# Designing an antibody Fv against UPF0122 protein Apau_0771

Target, UPF0122 protein Apau_0771 from Synergistaceae: MEPEKRLEERLRMGRLYDRYGALLTPKQREACDLVLLQDWSLAEAASALGVTRQGIHDLIQRSREHLEEAEAALGFLKERQKLHRALADLVGRHREELPEPFVRELFVLIEPEEGDSADV

Starting Fv, numbered sequentially along each chain: VH: QVQLVESGPEMRKPGESLKISCKTSGYTFTHFSIAWVRQLPGKGLQWMGIIYPDDGTTRYHPSVQGHVTMSTDSSLTTAYLQWSSLKASDTGIYYCARENKYSFPIIFFESWGQGTLVTVSS VL: DIQLTQSPDSLAVSLGERATINCKSSQSLYRSYLDRNALAWYQHKSGQPPKLLFFWASSRASGVSDRFSGSGSGTDFTLTIDNLQAEDVALYYCQHDNGDVINFGQGTKLEIK

Here is the predicted structure of the unmutated complex.
Amino acid sequence: MEPEKRLEERLRMGRLYDRYGALLTPKQREACDLVLLQDWSLAEAASALGVTRQGIHDLIQRSREHLEEAEAALGFLKERQKLHRALADLVGRHREELPEPFVRELFVLIEPEEGDSADV
Amino acid sequence: QVQLVESGPEMRKPGESLKISCKTSGYTFTHFSIAWVRQLPGKGLQWMGIIYPDDGTTRYHPSVQGHVTMSTDSSLTTAYLQWSSLKASDTGIYYCARENKYSFPIIFFESWGQGTLVTVSS
Amino acid sequence: DIQLTQSPDSLAVSLGERATINCKSSQSLYRSYLDRNALAWYQHKSGQPPKLLFFWASSRASGVSDRFSGSGSGTDFTLTIDNLQAEDVALYYCQHDNGDVINFGQGTKLEIK
Repeated sequence: MEPEKRLEERLRMGRLYDRYGALLTPKQREACDLVLLQDWSLAEAASALGVTRQGIHDLIQRSREHLEEAEAALGFLKERQKLHRALADLVGRHREELPEPFVRELFVLIEPEEGDSADV
Repeated sequence: QVQLVESGPEMRKPGESLKISCKTSGYTFTHFSIAWVRQLPGKGLQWMGIIYPDDGTTRYHPSVQGHVTMSTDSSLTTAYLQWSSLKASDTGIYYCARENKYSFPIIFFESWGQGTLVTVSS
Repeated sequence: DIQLTQSPDSLAVSLGERATINCKSSQSLYRSYLDRNALAWYQHKSGQPPKLLFFWASSRASGVSDRFSGSGSGTDFTLTIDNLQAEDVALYYCQHDNGDVINFGQGTKLEIK
């Protein structure tokens, strides 16, 4: 997998973890906290948790699957994206009628959260 | 109908000043930013900067920061690009552009001026 | 700052054939809060201003022929021109906006073979 695709997947997993992390097992959360939030290597996380590098990799992979299942069932991230796209389209249809300060205020409402700003 | 009409071709010597213009019509001038994009000989398109007519806020590409000045006159619905001291390397074509109305919150350019040829030579 | 690298720098394609132009960014252009990619394509013919072809990577601008298509996501984007016509001879550019700096790719020259 190319480095940029690994980064994109990691950023998505971070967003899902922020939303649904409470649905993970305690061991899955510990692994995600170290690897996703604190940016530890798999080797460092494995040492800290008393498991192998493959064990950490498996915990992260199972956590990803669980988080993606939660999003598939609940769809919060997807529905927020749909709302933001609908708002952007509405702005576009009326854009020439809208003063610049109003448009800037609308951007603040949809502006990415701190964790999401890395996608820009 | 949105239109951007630029001032005519200019010939200058190094060290001389120059101010070129972009007259807009067909929309409310203060509702959109105006960008300047240039093409130097043998080079591709280069964004130079953007100006917001409602408050005069500007952002410059680092490569032209301090070398050019952007301004507007809302009563004339006109944007300006100005050099206090031209260099031979400023020879090129200069376009003004307005963002696409559907690009919010990102800037993509749909309406363009016809381009102003600026020639700087001894 | 985000760099855009187009490939190839130039290409020659026979009339009626397909032309493919690639744009690769040094960082992802994906905007998760919109589920869109912040990339535009432009056509620049000699003696004319640039013409917007696509915005949001794949949204067709007004007046752009169905023979053109934009695709891709993240860091890899493609402009495709089917059934190439003589009028398609031009320079083609990708462009991003990262909220601070706007940059164009170096351009791709398309010619008839």

All structures and outcomes here are computed predictions, untested by experiment.

## Step 1: VH H31E/VL Y30N

Carrying VH H31E/VL Y30N, the binder is predicted to bind far worse than the template (the best design so far). In the template, VH H31 hydrogen-bonds to target R95, E96 and L98, and VL Y30 to target Q81. The variant cannot be placed reliably. A glutamate beside target E96 and E97 may be repelled, though either swap could be responsible.

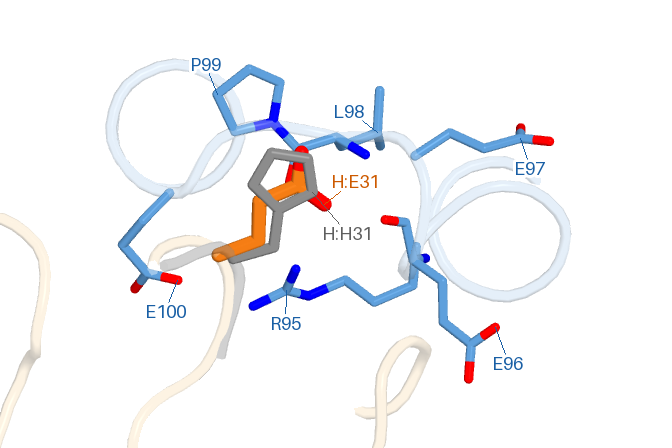
VH H31E laid onto the earlier pose by target R95 to E100, with the old side chain gray, the new one orange and target residues blue. Each close-up shows one of several predicted models, with close polar atoms joined by dashes; the text goes by what most predictions agree on, which may be fewer bonds.

## Step 2: VL S28Y/D35L

VL S28Y/D35L produces much looser predicted binding than the template, and the pose becomes uncertain. In CDR-L1, S28 hydrogen-bonds to target E8 and D35 forms a salt bridge with target R85. Leucine cannot pair with that charge, and tyrosine may be too bulky for the serine's place.

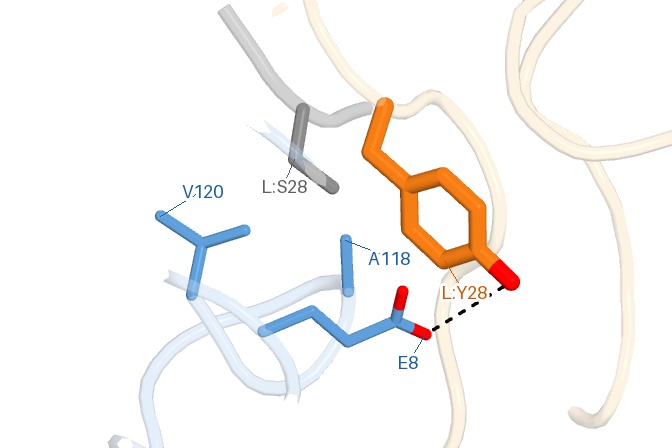
VL S28Y with target E8, A118 and V120.

## Step 3: VL Y30H/Y33F

The VL Y30H/Y33F variant is expected to bind about as well, so the template stays. H30 loses the hydrogen bond to target Q81. F33 keeps the backbone bond to target H84 and contact with F107 and I110, suggesting that the hydroxyl is dispensable. VL R31 gains a salt bridge with target E111, while VH D54 loses one with R104.

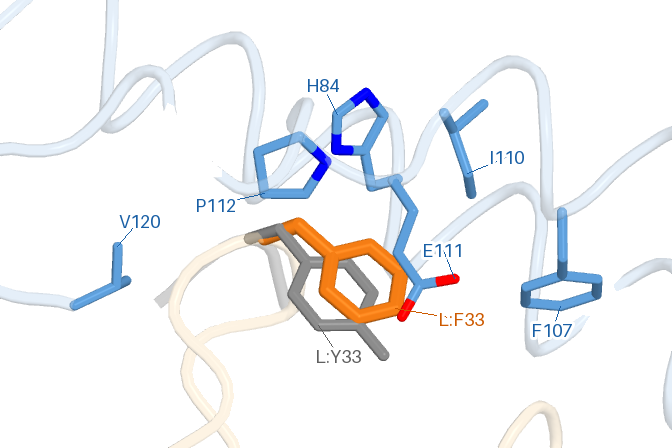
VL Y33F with target H84, F107, I110, E111 and P112.

## Step 4: VH F104Y/I106V/VL Y33F

If VH F104Y/I106V/VL Y33F were made, binding would probably improve, and this design becomes the template. In CDR-H3, F104 lies against a hydrophobic patch including target V91, V103, L106 and F107. Y104 keeps V103 and F107, meets R104 and hydrogen-bonds to E100. VH residue 106 has no lasting contact in either form, and VL F33 sits as in step 3. The new hydrogen bond is a plausible cause, but no swap is isolated.

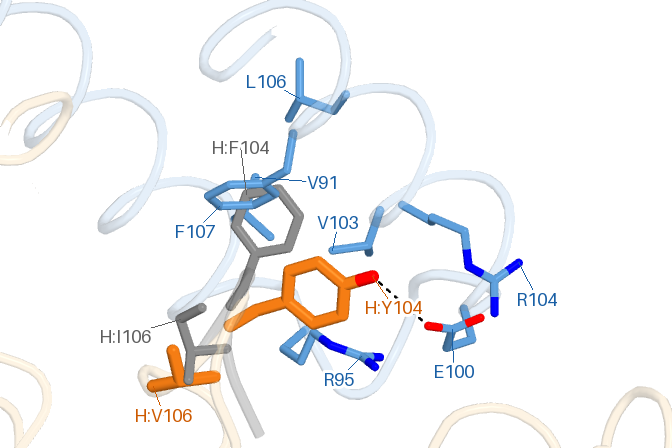
VH F104Y/I106V with target E100, V103, R104 and F107.

## Step 5: VH T30L/F32A/K101F

Carrying VH T30L/F32A/K101F, the binder is modelled to bind far worse than the template, with no dependable pose. T30 only grazes target E100, but F32 rests against target R95 and E96, and K101 against R93 and R95. Removing one ring and replacing a flexible lysine with another may spoil the fit around R95.

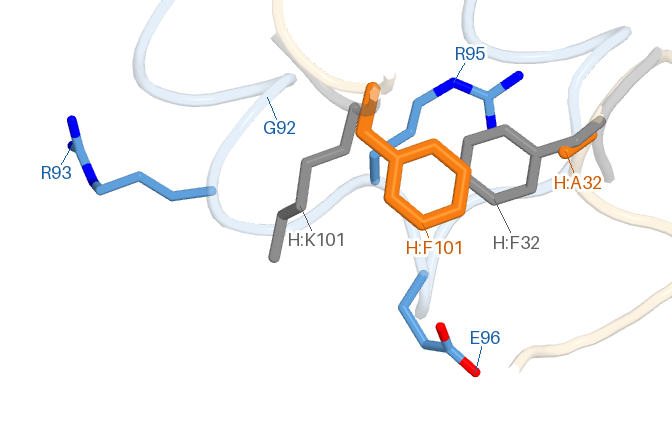
VH K101F/F32A with target G92, R93, R95 and E96.

## Step 6: VH F32I/VL D35E

Against the template, VH F32I/VL D35E gives far weaker predicted binding and an unresolved pose. Isoleucine stays hydrophobic but lacks the flat face that VH F32 lays on target R95 and E96. Glutamate keeps the charge that pairs with target R85 but reaches farther. Shape may matter at either site.

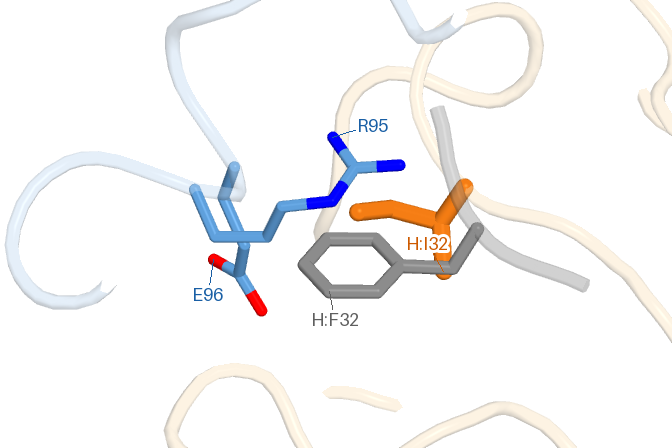
VH F32I with target R95 and E96.

## Step 7: VH Y104T/VL D35E

The VH Y104T/VL D35E variant is predicted to bind far worse than the template, and the pose shifts. T104 gives up target E100, V103 and R104, keeps F107 and hydrogen-bonds to R95. VL E35 still pairs with target R85 but leaves Q81, and VH R98 loses its salt bridge with target E96. Threonine may be too short to replace the ring, though D35E could share the blame.

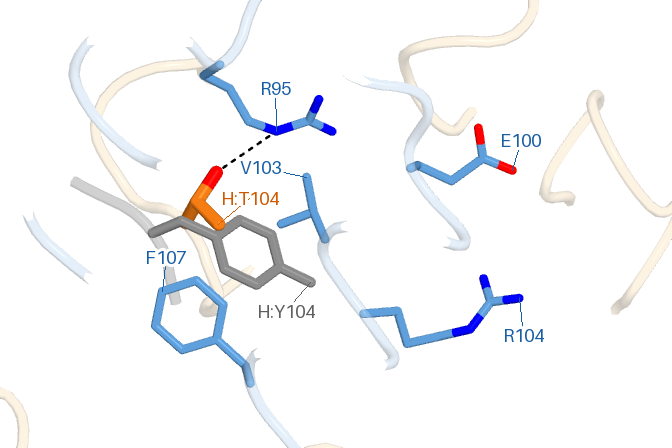
VH Y104T with target R95, E100, V103, R104 and F107.

## Step 8: VH Y102G/VL Q27Y

If VH Y102G/VL Q27Y were made, binding would probably be weaker than the template's. VH Y102 covers target G92 and R93, whereas glycine only brushes G92, and neighbouring VH K101 also loses R93. VL Y27 adds just a glancing contact with target V120. Losing the ring at 102 is the likelier cause.

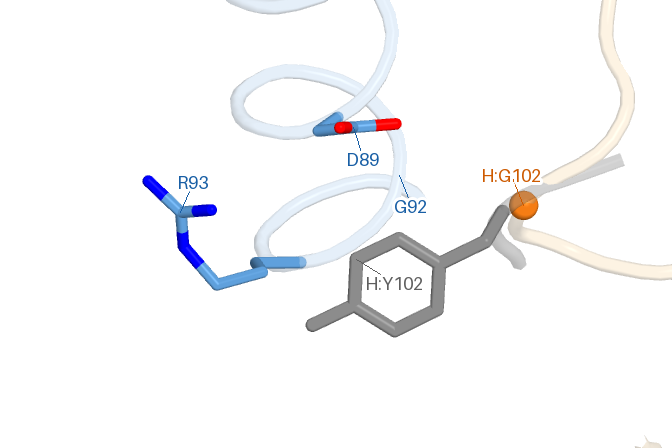
VH Y102G with target D89, G92 and R93.

## Step 9: VH H31T/Y102R

Carrying VH H31T/Y102R, the binder is expected to bind far worse than the template and cannot be positioned with confidence. Threonine may not reproduce the histidine's bonds to the backbone of target E96 and L98. Arginine at 102 would bring a positive charge next to target R93, which may repel it.

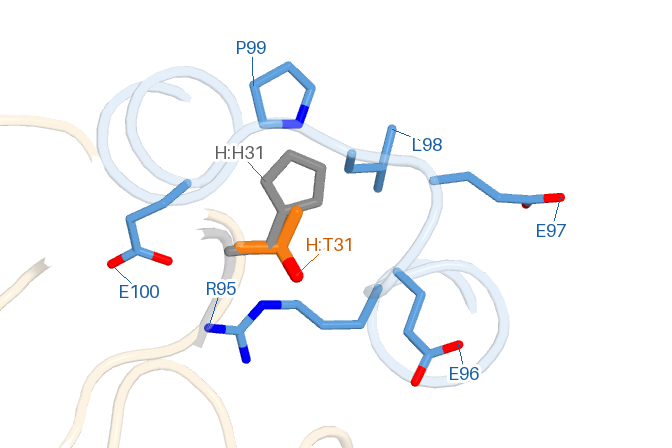
VH H31T with target R95 to E100.

## Step 10: VH H31N/D54S

VH H31N/D54S produces tighter predicted binding and becomes the template. N31 keeps hydrogen bonds to target R95 and E96 but loses the one to L98, along with contact with E97 and P99. In CDR-H2, S54 touches target P101 just as D54 does. The contacts do not explain the gain, though removing a negative charge near target E100 may help.

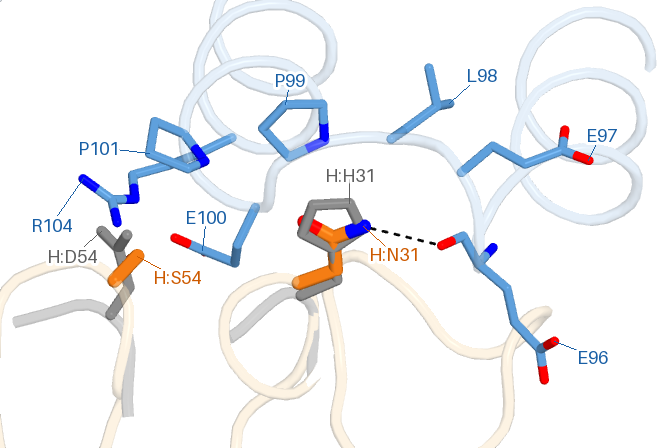
VH H31N/D54S with target E96 to P101 and R104.

## Step 11: VH F32N/VL S32L

The VH F32N/VL S32L variant is modelled to bind far worse than the template. VH N32 replaces the ring's contact with target R95 and E96 with a hydrogen bond to E96. VL L32 keeps its backbone bond to target Q81 but loses R15, and VL F33 leaves target F107 and I110. The result again suggests that VH 32 needs its ring.

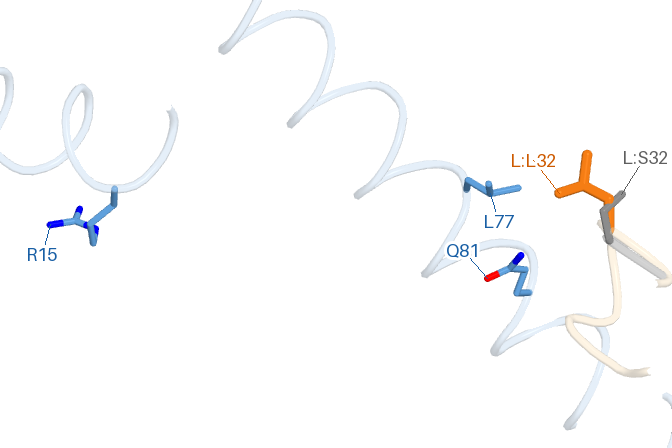
VL S32L with target R15, L77 and Q81.

## Step 12: VH N31H/VL S32Y

If VH N31H/VL S32Y were made, binding would probably improve, and both swaps enter the template. The returning histidine recovers its contacts along target R95 to P99. VL Y32 keeps R15 and the backbone bond to Q81 on the target, and also leans against Q81. VH S54 gains a hydrogen bond to target E100, while VL F33 trades target F107 and I110 for R80. Either swap could supply the gain.

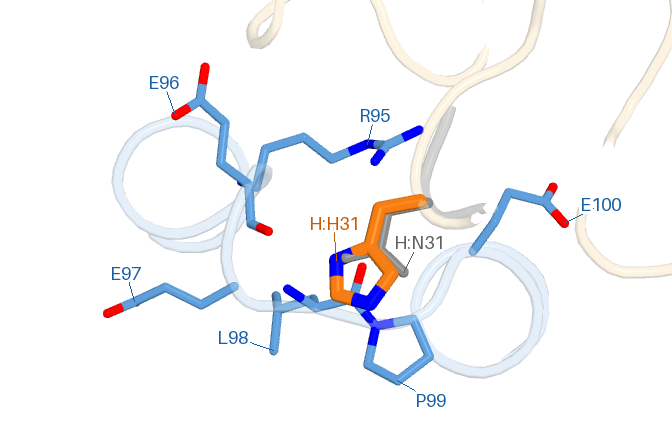
VH N31H with target R95 to E100.

## Step 13: VH Y52R/N100G

Carrying VH Y52R/N100G, the binder is predicted to bind like the template, which stays. R52 turns the tyrosine's contact with target E100 into a salt bridge but also approaches the positive target R104, so the effects may cancel. VH G100 adds a backbone bond to target R95, while VL D35 loses its backbone bond to R85.

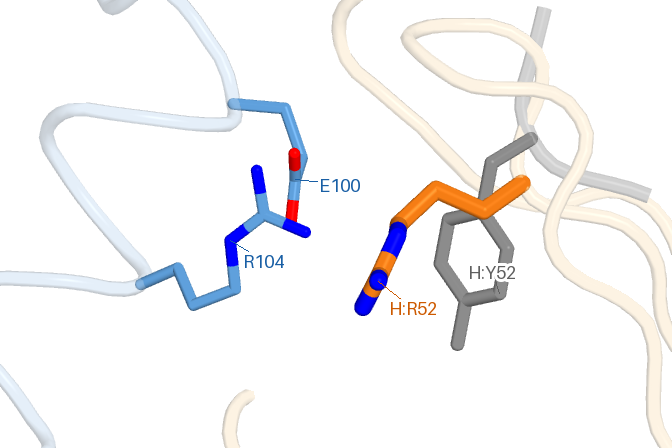
VH Y52R with target E100 and R104.

## Step 14: VL F33P/L34G

Compared with the template, VL F33P/L34G produces much looser modelled binding. P33 keeps target H84 and E111 but loses R80, P112 and E114. G34 exchanges contact with target E111 for a backbone bond to R85, and VL Y32 loses its bond to target Q81. Proline followed by glycine probably reshapes CDR-L1 as well as shrinking its contact surface.

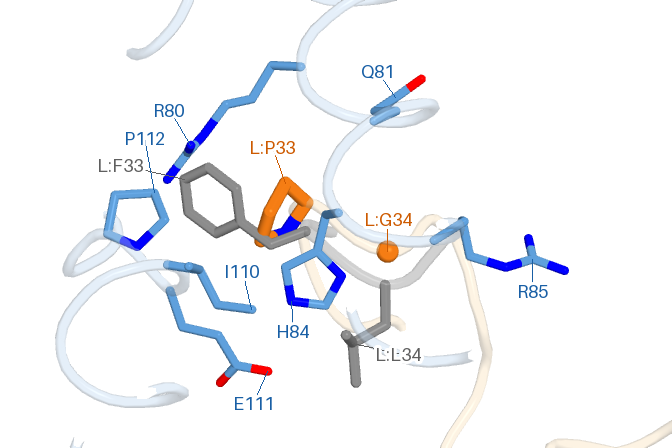
VL F33P/L34G with target R80, H84, R85, E111 and P112.

## Step 15: VH H31I/S54R

The VH H31I/S54R variant is expected to bind about as well as the template and is not kept. I31 touches target R95 and E96 without the histidine's hydrogen bonds, and R54 rests on target E100 without a salt bridge. VH R98 loses its salt bridge with target E96, and VH Y104 its bond to E100. New bonds from VH T28 to target E96 and from VL D35 to R85 may compensate.

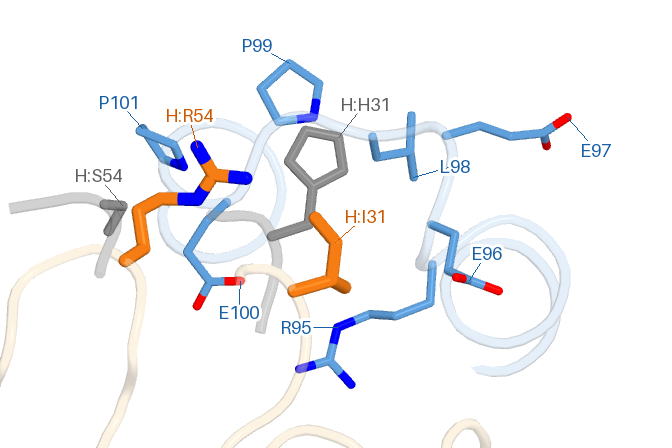
VH H31I/S54R with target R95 to P101.

## The final design

The best design is the template from step 12: VH: QVQLVESGPEMRKPGESLKISCKTSGYTFTHFSIAWVRQLPGKGLQWMGIIYPSDGTTRYHPSVQGHVTMSTDSSLTTAYLQWSSLKASDTGIYYCARENKYSYPVIFFESWGQGTLVTVSS VL: DIQLTQSPDSLAVSLGERATINCKSSQSLYRYFLDRNALAWYQHKSGQPPKLLFFWASSRASGVSDRFSGSGSGTDFTLTIDNLQAEDVALYYCQHDNGDVINFGQGTKLEIK

It differs from the start by VH D54S/F104Y/I106V and VL S32Y/Y33F. It is predicted to bind far better, with a confidently modelled interface.

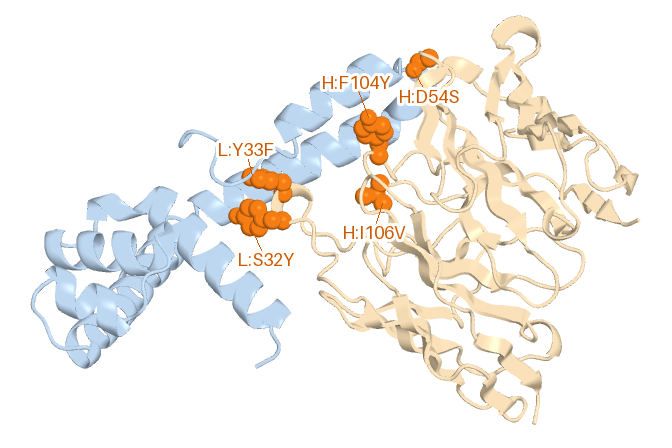
The final complex, with the target pale blue, the binder pale orange and side chains that differ from the start as orange spheres.

## What this target wants

The predictions favor a VH that covers target G92 to F107, with aromatic rings at VH 32 against R95 and E96, at 102 against G92 and R93, and at 104 against V103 and F107. Tyrosine at VH 104 and serine at 54 also hydrogen-bond to target E100. VH R98 and E99 complement target E96 and R95, although neither was varied. Histidine gives VH 31 its fullest contacts, but asparagine and isoleucine also appear in designs that hold up.

On VL, the predictions favor tyrosine at 32 against target R15 and Q81, an aromatic ring at 33 by H84 and E111, and aspartate at 35 beside R85.

They argue against removing the rings at VH 32, 102 and 104, placing glutamate or threonine at VH 31, replacing VL D35, or putting proline and glycine at VL 33 and 34. Every swap was tested alongside others, so these preferences are inferences from combinations.